# A nanobody against human ELP6

The target was human Elongator complex protein 6 (ELP6), a subunit of the tRNA-modifying Elongator complex. The site comprised a helix, the strands beside it and nearby loops.

Target sequence: MFVELNNLLNTTPDRAEQGKLTLLCDAKTDGSFLVHHFLSFYLKANCKVCFVALIQSFSHYSIVGQKLGVSLTMARERGQLVFLEGLKSAVDVVFQAQKEPHPLQFLREANAGNLKPLFEFVREALKPVDSGEARWTYPVLLVDDLSVLLSLGMGAVAVLDFIHYCRATVCWELKGNMVVLVHDSGDAEDEENDILLNGLSHQSHLILRAEGLATGFCRDVHGQLRILWRRPSQPAVHRDQSFTYQYKIQDKSVSFFAKGMSPAVL

Starting nanobody (VHH): QVQLVESGGGLVQAGGSLRLSCAASGRTFSRYAMAWFRRAPGKEREFVAAITRSGGSTFYTDSVKGRFTISRDHAKNTVSLQMNSLRPEDTAVYYCAADTSGFYIVEPDEYDYWGQGTRVTVSA

Here is the predicted structure of the unmutated complex.
């Protein structure tokens, strides 16, 4: 996890709020460092983590996780991390001679619109254990990334329905957290992307948006991060606040630099 | 890099209608989520309505739902606000705003570009 990002979010693994959806998005840059941050953050918080990785391999996350102070291999072996590797599973699902039920079976279908098996996988992975003591602090779902579902032919409504069911189970019923990544295409003709982003923003407590700089990109600044709080942790003072920082990504850390808020229009 | 110019403000009686227009000049109008804000005398700027970059979704503050309609025209680079059943409390300077985030945002500080405003006066 990135300590400087925790400072900006005023949180630590032992103080994190529960029952929340965090939306990660990026435009004209790669925001995947945010996914690595939250994965390591919640593993260090002793949470049960279900990670749906639709593009990158387990090895990719494991290498970065080690730089951030977590062993994904050990977390998976002890039952803390349930990892669904989308690309590896896609090959197995599509080319298997035997058509067994699978969380990613929508990859076999001509109009892959049914995400119920993926939801049931998430629900099963994060369901409470009937033992007397909780082994994990709370359940967490991470998805990297939902834009892959659109690229595979899912409608934004189907993806939003999937997220709504996950929220009802993970956030409301189990009082856990969710973190999802969506890429902003920036294309007004990409209506599905726009519907998905806006639909998720309405459900989100916190939005982290990584943006490429329009001009004047320099070696020491890799992008800007906009932090948008949709609901206060307290009733009044912080509702709908936004903060903008420039950032530089390094091997084991991310540095943030204050950027003045946009001037009020006179 | 976008300039916004509002038009269509004026004096109207309560119960009347008015259509505001916001013309965008410069590049990449299609990259912006667009919004209308208003500032009544002695008050802070408040959110009125927003429309997504694609035009696929619209959002309204509660006090204008069912009376106001926001729309956009990519061919003409315009955003419009149709205001029906106007009330004296709708009297304000109306501002068009644009933001690159693509999100519906109610906070005025989140918008990068603003018009000069157009005055709407609704008489009793």
């Amino acid at each position: 996890m990135f300590v400087e990002l925790n400072n900006l979010l005023n949180t630590t693994p032992d103080r994190a709020e529960q029952g929340k959806l965090t939306l990660l998005c990026d435009a004209k840059t790669d925001g995947s460092f945010l996914v690595h941050h939250f994965l390591s953050f919640y593993l260090k918080a002793n949470c049960k983590v279900c990670f749906v990785a639709l593009i990158q391999s387990f090895s990719h996350y494991s290498i970065v996780g080690q730089k951030l102070g977590v062993s994904l291999t050990m977390a998976r072996e002890r039952g803390q991390l349930v990892f669904l590797e989308g690309l590896k599973s896609a090959v197995d699902v599509v080319f298997q001679a035997q058509k067994e039920p699978h969380p990613l079976q929508f990859l076999r279908e001509a109009n892959a619109g049914n995400l119920k098996p993926l939801f049931e996988f998430v629900r099963e992975a994060l369901k409470p254990v009937d033992s007397g003591e909780a082994r994990w602090t709370y359940p967490v779902l991470l998805v990297d990334d939902l834009s892959v579902l659109l690229s595979l032919g899912m409608g934004a409504v189907a993806v939003l329905d999937f997220i709504h069911y996950c929220r009802a189970t993970v956030c409301w019923e189990l009082k856990g957290n969710m973190v999802v990544l969506v890429h902003d295409s920036g294309d007004a003709e990409d209506e599905e992307n726009d519907i998905l982003l806006n639909g998720l923003s309405h459900q989100s407590h916190l939005i982290l948006r990584a943006e490429g700089l329009a001009t004047g990109f320099c070696r020491d600044v890799h992008g800007q991060l906009r932090i948008l709080w949709r609901r206060p942790s307290q009733p009044a003072v912080h509702r709908d606040q936004s903060f903008t920082y420039q950032y530089k990504i390094q091997d084991k850390s991310v540095s943030f630099f204050a950027k003045g808020m946009s001037p009020a229009v006179l | 890099q976008v300039q916004l110019v509002e038009s269509g403000g004026g004096l109207v009686q309560a119960g009347g209608s008015l259509r505001l227009s916001c013309a965008a000049s410069g590049r990449t109008f299609s990259r912006y989520a667009m919004a209308w804000f208003r500032r009544a005398p002695g008050k802070e700027r408040e959110f009125v309505a927003a429309i997504t970059r694609s035009g696929g979704s619209t959002f309204y503050t509660d006090s204008v739902k069912g009376r106001f309609t926001i729309s956009r025209d990519h061919a003409k680079n315009t955003v419009s606000l149709q205001m029906n059943s106007l009330r004296p409390e709708d009297t304000a300077v109306y501002y068009c705003a644009a933001d690159t985030s693509g999100f519906y945002i109610v906070e005025p500080d989140e918008y990068d570009y603003w018009g000069q405003g157009t005055r709407v006066t609704v008489s009793a």

All structures and binding effects here were computed, not measured. Numbering ran sequentially along each chain, without an antibody scheme, and residues belong to the nanobody unless marked as the target's. Each candidate was built on the best design so far, the template. The first template, the starting nanobody, could not be placed reliably on ELP6.

## The CDR2 and CDR3 loops

The Thr52→Ser + Ser57→Thr + Ile105→Leu candidate had predicted affinity as poor as the template's. CDR2 lost a methyl group at one position and gained one at another, while a branch point shifted in CDR3. No dependable binding mode emerged, and the edits were dropped.

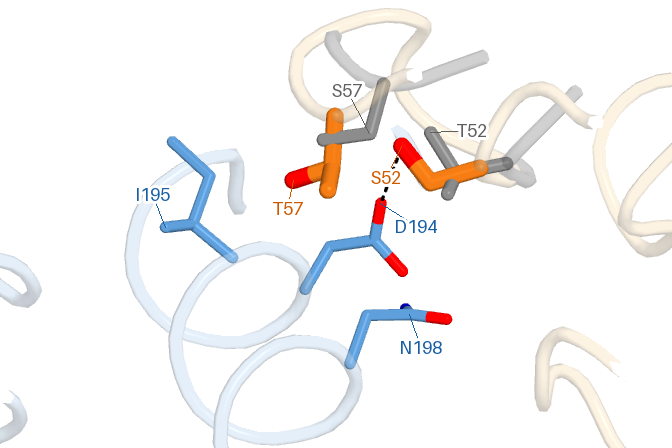
Thr52→Ser + Ser57→Thr near target Asp194, Ile195 and Asn198, with old side chains gray, new ones orange and target residues blue. Only one of the repeated predictions is pictured each time, with dashes for its possible hydrogen bonds; the text counts only contacts that most of the models share.

When Tyr104→Trp was applied, modelled binding stayed just as poor. The larger CDR3 ring left the placement unresolved, so there were no contacts to interpret and the template stood.

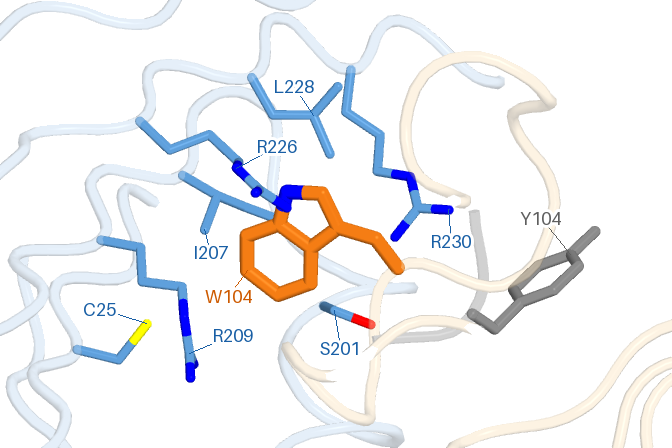
Tyr104→Trp with target Ile207, Arg209, Leu228 and Arg230.

Thr52→Ser + Ser57→Ile + Ile105→Leu was flagged as making no difference to predicted affinity. With a branched hydrocarbon at position 57, the nanobody still had no settled position, and this set was also dropped.

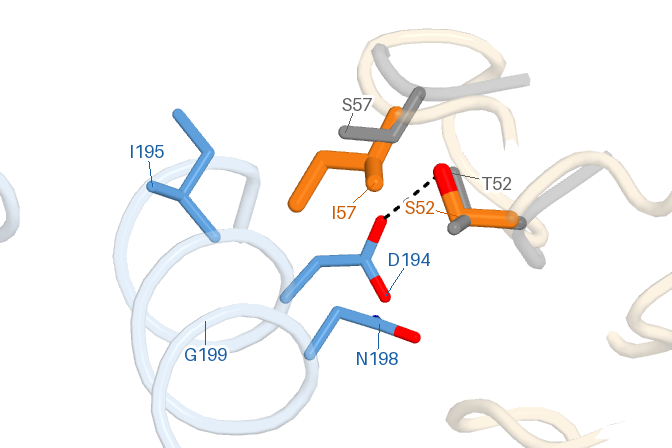
Thr52→Ser + Ser57→Ile with target Asp194, Ile195, Asn198 and Gly199.

With Ser101→Gln included, the binder was expected to fare as poorly as the template. Glutamine offered CDR3 a longer reach for hydrogen bonding, but no reliable complex formed. The starting sequence remained the template.

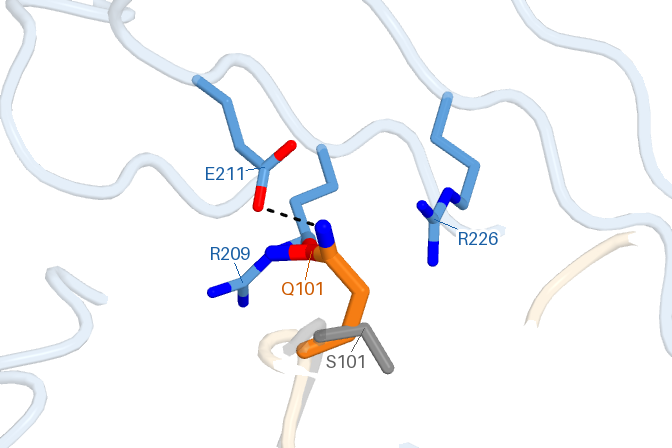
Ser101→Gln with target Arg209, Glu211 and Arg226.

The Thr52→Ser + Ser57→Tyr candidate had far higher predicted affinity than the template. A defined complex appeared, with CDR2 on the target helix: Ser52 hydrogen-bonded to target Asp194, and Tyr57 lay against target Asn198 and Gly199. Glycine leaves an open patch on a helix, which a flat ring plausibly covered better than threonine or isoleucine could. The earlier Ser52 candidates had also carried Leu105, however, so tyrosine's contribution was not isolated. Both edits entered the template.

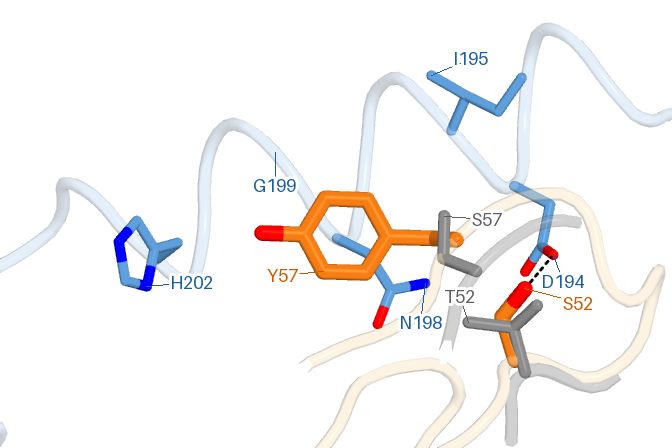
Thr52→Ser + Ser57→Tyr with target Asp194, Asn198, Gly199 and His202.

## CDR1 and the neighbouring loops

When Arg31→Ser + Val106→Leu was applied, predicted binding was about unchanged. Neither residue at CDR1 position 31 held a lasting contact. In CDR3, Val106 had grazed target Arg230 and Asp240, whereas Leu106 rested against that aspartate and hydrogen-bonded to it through its own backbone. Arg53 also gained packing against target Gly186 and Ala188, and Phe103 against target Arg209. The added contacts brought no evident benefit, and neither edit was kept.

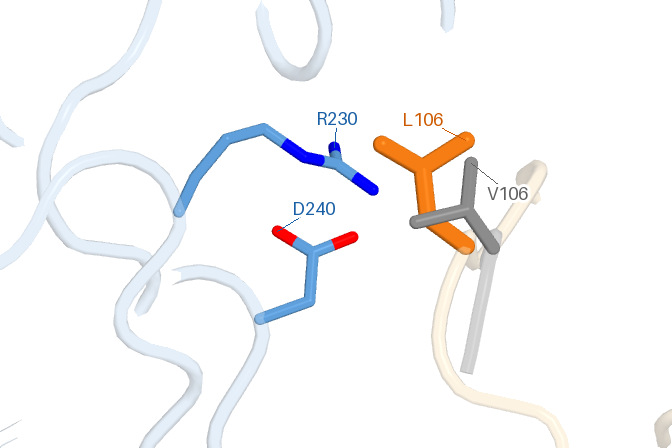
Val106→Leu with target Arg230 and Asp240.

Val106→Leu alone was flagged as roughly neutral for computed affinity. This time leucine, like valine, only brushed target Arg230 and Asp240. Tyr57 gained contact with target Ile195 and Ile105 with target Asp240, but Glu110 lost a hydrogen bond to target Ser242, and Arg31 approached the similarly charged target Lys28. Extra bulk at 106 seemed to offer little, and valine stayed.

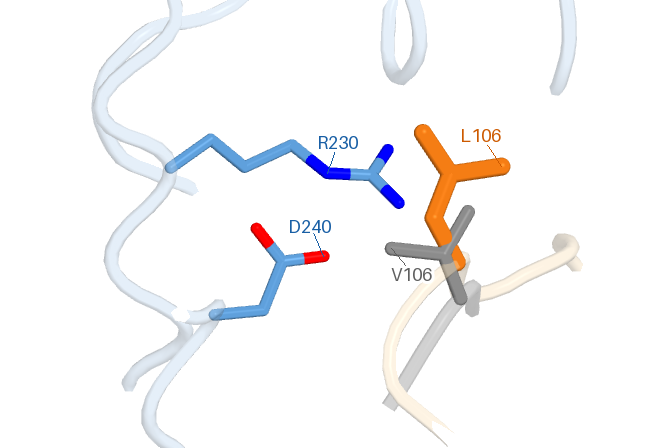
Val106→Leu beside target Arg230 and Asp240.

With Arg31→Ser + Tyr57→Trp + Ile105→Leu included, the binder was predicted to fall far below the template. Tyr57 had covered target Asn198 and Gly199, and Ile105 had lightly touched target Arg226 and Arg230. Now the whole placement became uncertain. Ser31 had been tolerated earlier, so suspicion fell on an oversized ring at 57 or the altered branching at 105, without separating them. The edits were discarded.

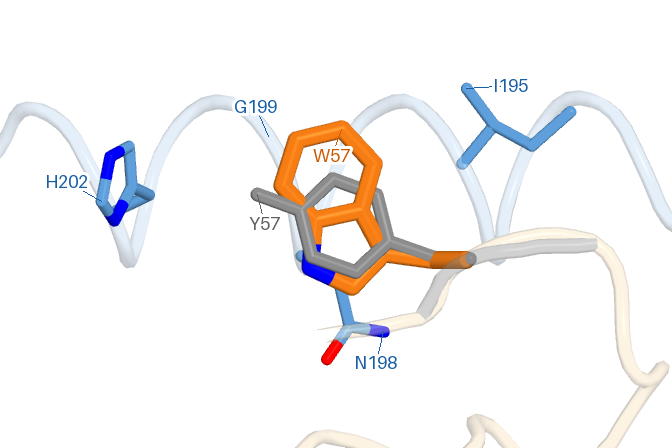
Tyr57→Trp with target Ile195, Asn198, Gly199 and His202.

## CDR3 at the target's strands and adjoining loop

The Ala33→Val + Ile105→Met + Glu107→Ser candidate had higher predicted affinity than the template. CDR1 position 33 made no persistent contact before or after. Where Ile105 had skimmed target Arg226 and Arg230, Met105 settled against target Leu228, a suitable partner for a flexible hydrophobic chain. Ser107 sat against target Asp240, which Glu107 had scarcely reached, and the Val106 backbone gained a hydrogen bond to the same residue. Removing a negative charge beside the aspartate may have let the loop approach, although no single edit could be credited. All three were carried forward.

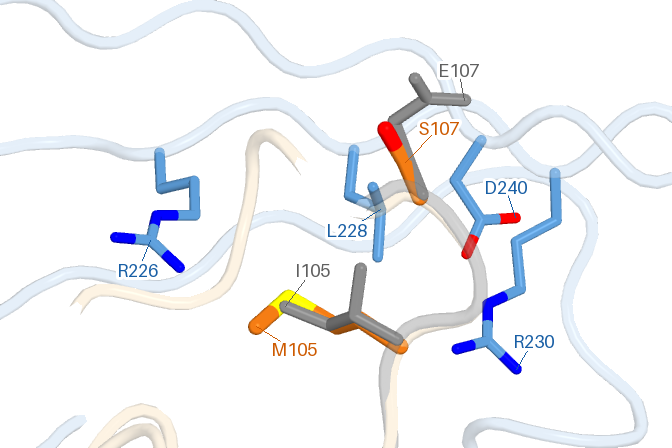
Ile105→Met + Glu107→Ser with target Arg226, Leu228, Arg230 and Asp240.

When Val33→Ala + Met105→Leu + Val106→Thr was applied, modelled binding probably weakened. Position 33 remained out of steady contact, and Leu105 met target Leu228 as methionine had. Thr106 kept the backbone hydrogen bond to target Asp240 and added another through its hydroxyl. These contacts did not explain the likely decline, and the template was retained.

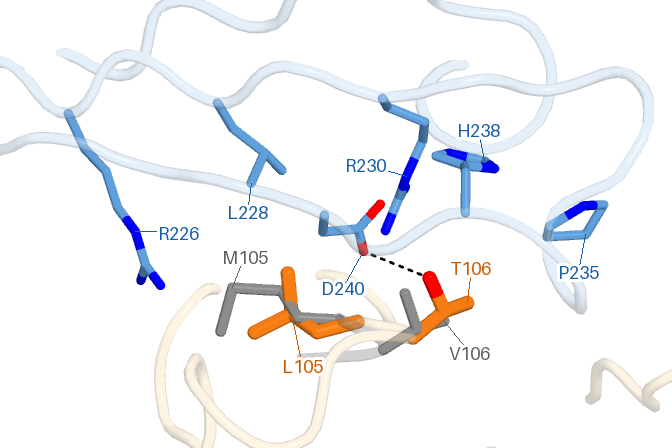
Met105→Leu + Val106→Thr with target Leu228, Arg230, His238 and Asp240.

Lys65→Glu + Met105→Phe + Val106→Thr was flagged for a large loss of predicted affinity. The candidate had no trustworthy placement, whereas the template had held target Leu228 through Met105 and target Asp240 through Val106. Thr106 had previously allowed a defined complex, so a rigid ring fitting poorly at 105 was a plausible cause. Framework Lys65 had made no stable contact, but its charge reversal could not be ruled out. None of the edits was kept.

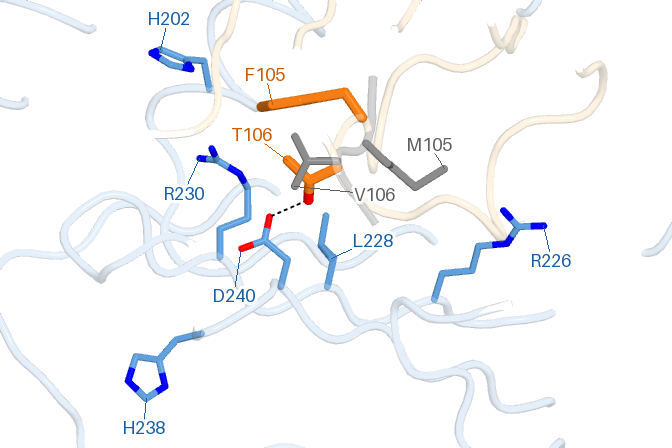
Met105→Phe + Val106→Thr with target Arg226, Leu228, Arg230 and Asp240.

## The acidic end of CDR3

With Asp109→Glu included, the binder was predicted to outbind the template. Asp109 had lacked a regular partner, while Glu109 formed a salt bridge with target Arg239. Ser107 also gained a hydrogen bond to the backbone of target Asp240. Since the charge was unchanged, the extra methylene probably supplied the reach needed to pair with the arginine. This candidate became the template.

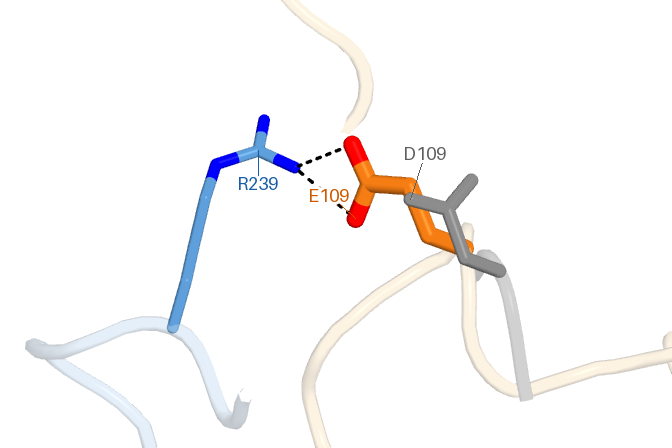
Asp109→Glu with target Arg239.

The Glu110→Gly candidate had lower predicted affinity than the template. Glu110 had formed a salt bridge with target Arg226 and hydrogen-bonded to both the backbone and side chain of target Ser242. Glycine offered only a backbone hydrogen bond to the arginine, and new packing of Ser101 against that residue apparently did not make up for the missing carboxylate. Glu110 was retained.

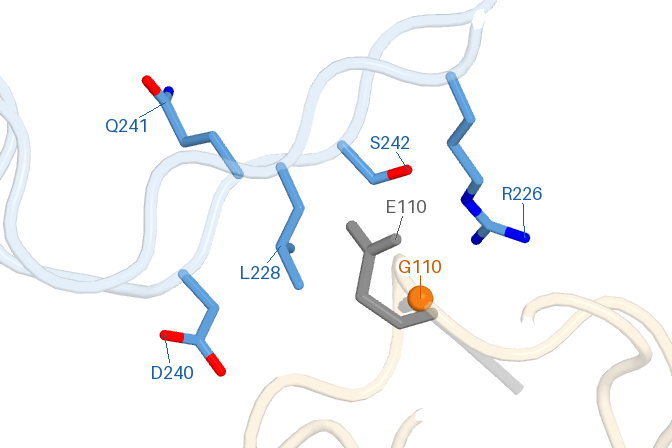
Glu110→Gly with target Arg226, Gln241 and Ser242.

## Aromatic contacts along the target helix

When Phe59→His + Phe103→Tyr + Val106→Thr was applied, predicted binding stayed about the same. In CDR2, Phe59 had rested against target His202 and Pro235, while the smaller, more polar His59 only grazed the former. Tyr103 kept the phenylalanine's contacts with target Ser201 and Ile207 but exchanged target Cys25 and Asn198 for target Leu197, Arg209 and Leu228.

Thr106 preserved its backbone bond to target Asp240 and added hydrogen bonds to that side chain and to the backbones of target His238 and Asp240. The Arg45 backbone gained a bond to target Arg239, while Ser107 lost its bond to target Asp240. Gains and losses may have cancelled, and the template stood.

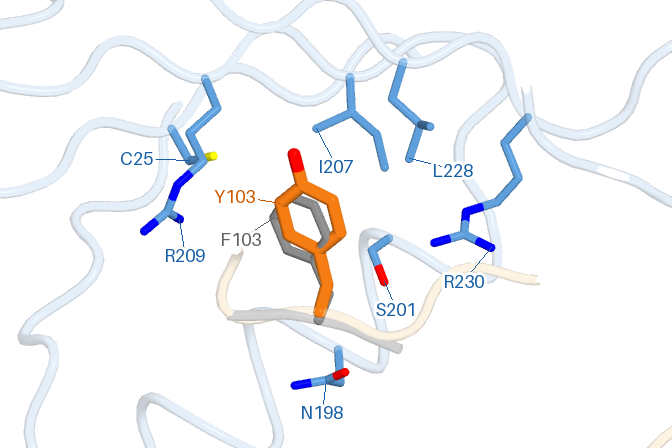
Phe103→Tyr with target Cys25, Asn198, Ser201, Ile207, Arg209 and Leu228.

## The whole interface

The best design carried Ala33→Val + Thr52→Ser + Ser57→Tyr + Ile105→Met + Glu107→Ser + Asp109→Glu. Its predicted binding was far better than the starting nanobody's, and its interface was modelled with moderate confidence.

Final sequence: QVQLVESGGGLVQAGGSLRLSCAASGRTFSRYVMAWFRRAPGKEREFVAAISRSGGYTFYTDSVKGRFTISRDHAKNTVSLQMNSLRPEDTAVYYCAADTSGFYMVSPEEYDYWGQGTRVTVSA

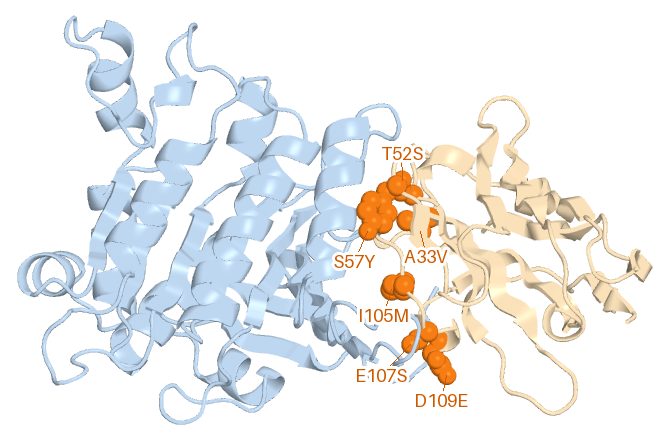
The final complex, with ELP6 pale blue, the nanobody pale orange and side chains that differ from the start as orange spheres.

Along the target helix, the predictions favored small hydroxyl groups beside aromatic rings. Ser52 and Ser54 hydrogen-bonded to target Asp194, and Arg53 paired with target Asp184 and Asp194. Tyr57, Phe59, Phe103 and Tyr104 covered the stretch from target Asn198 to His202.

Across the strands and adjoining loop, they favored flexible, hydrophobic Met105 against target Leu228, with the backbone of residue 106 and small, neutral Ser107 at target Asp240. Acidic side chains matched the target's arginines: Asp99 and Glu110 met target Arg226, and Glu109 met target Arg239. The two glutamates had the clearest support, each from a single edit.

The predictions argued against removing the Glu110 side chain and, less directly because other edits came with them, against tryptophan at 57 and phenylalanine or possibly leucine at 105. Candidates with added contacts at 106 showed no computed advantage, so valine was enough there.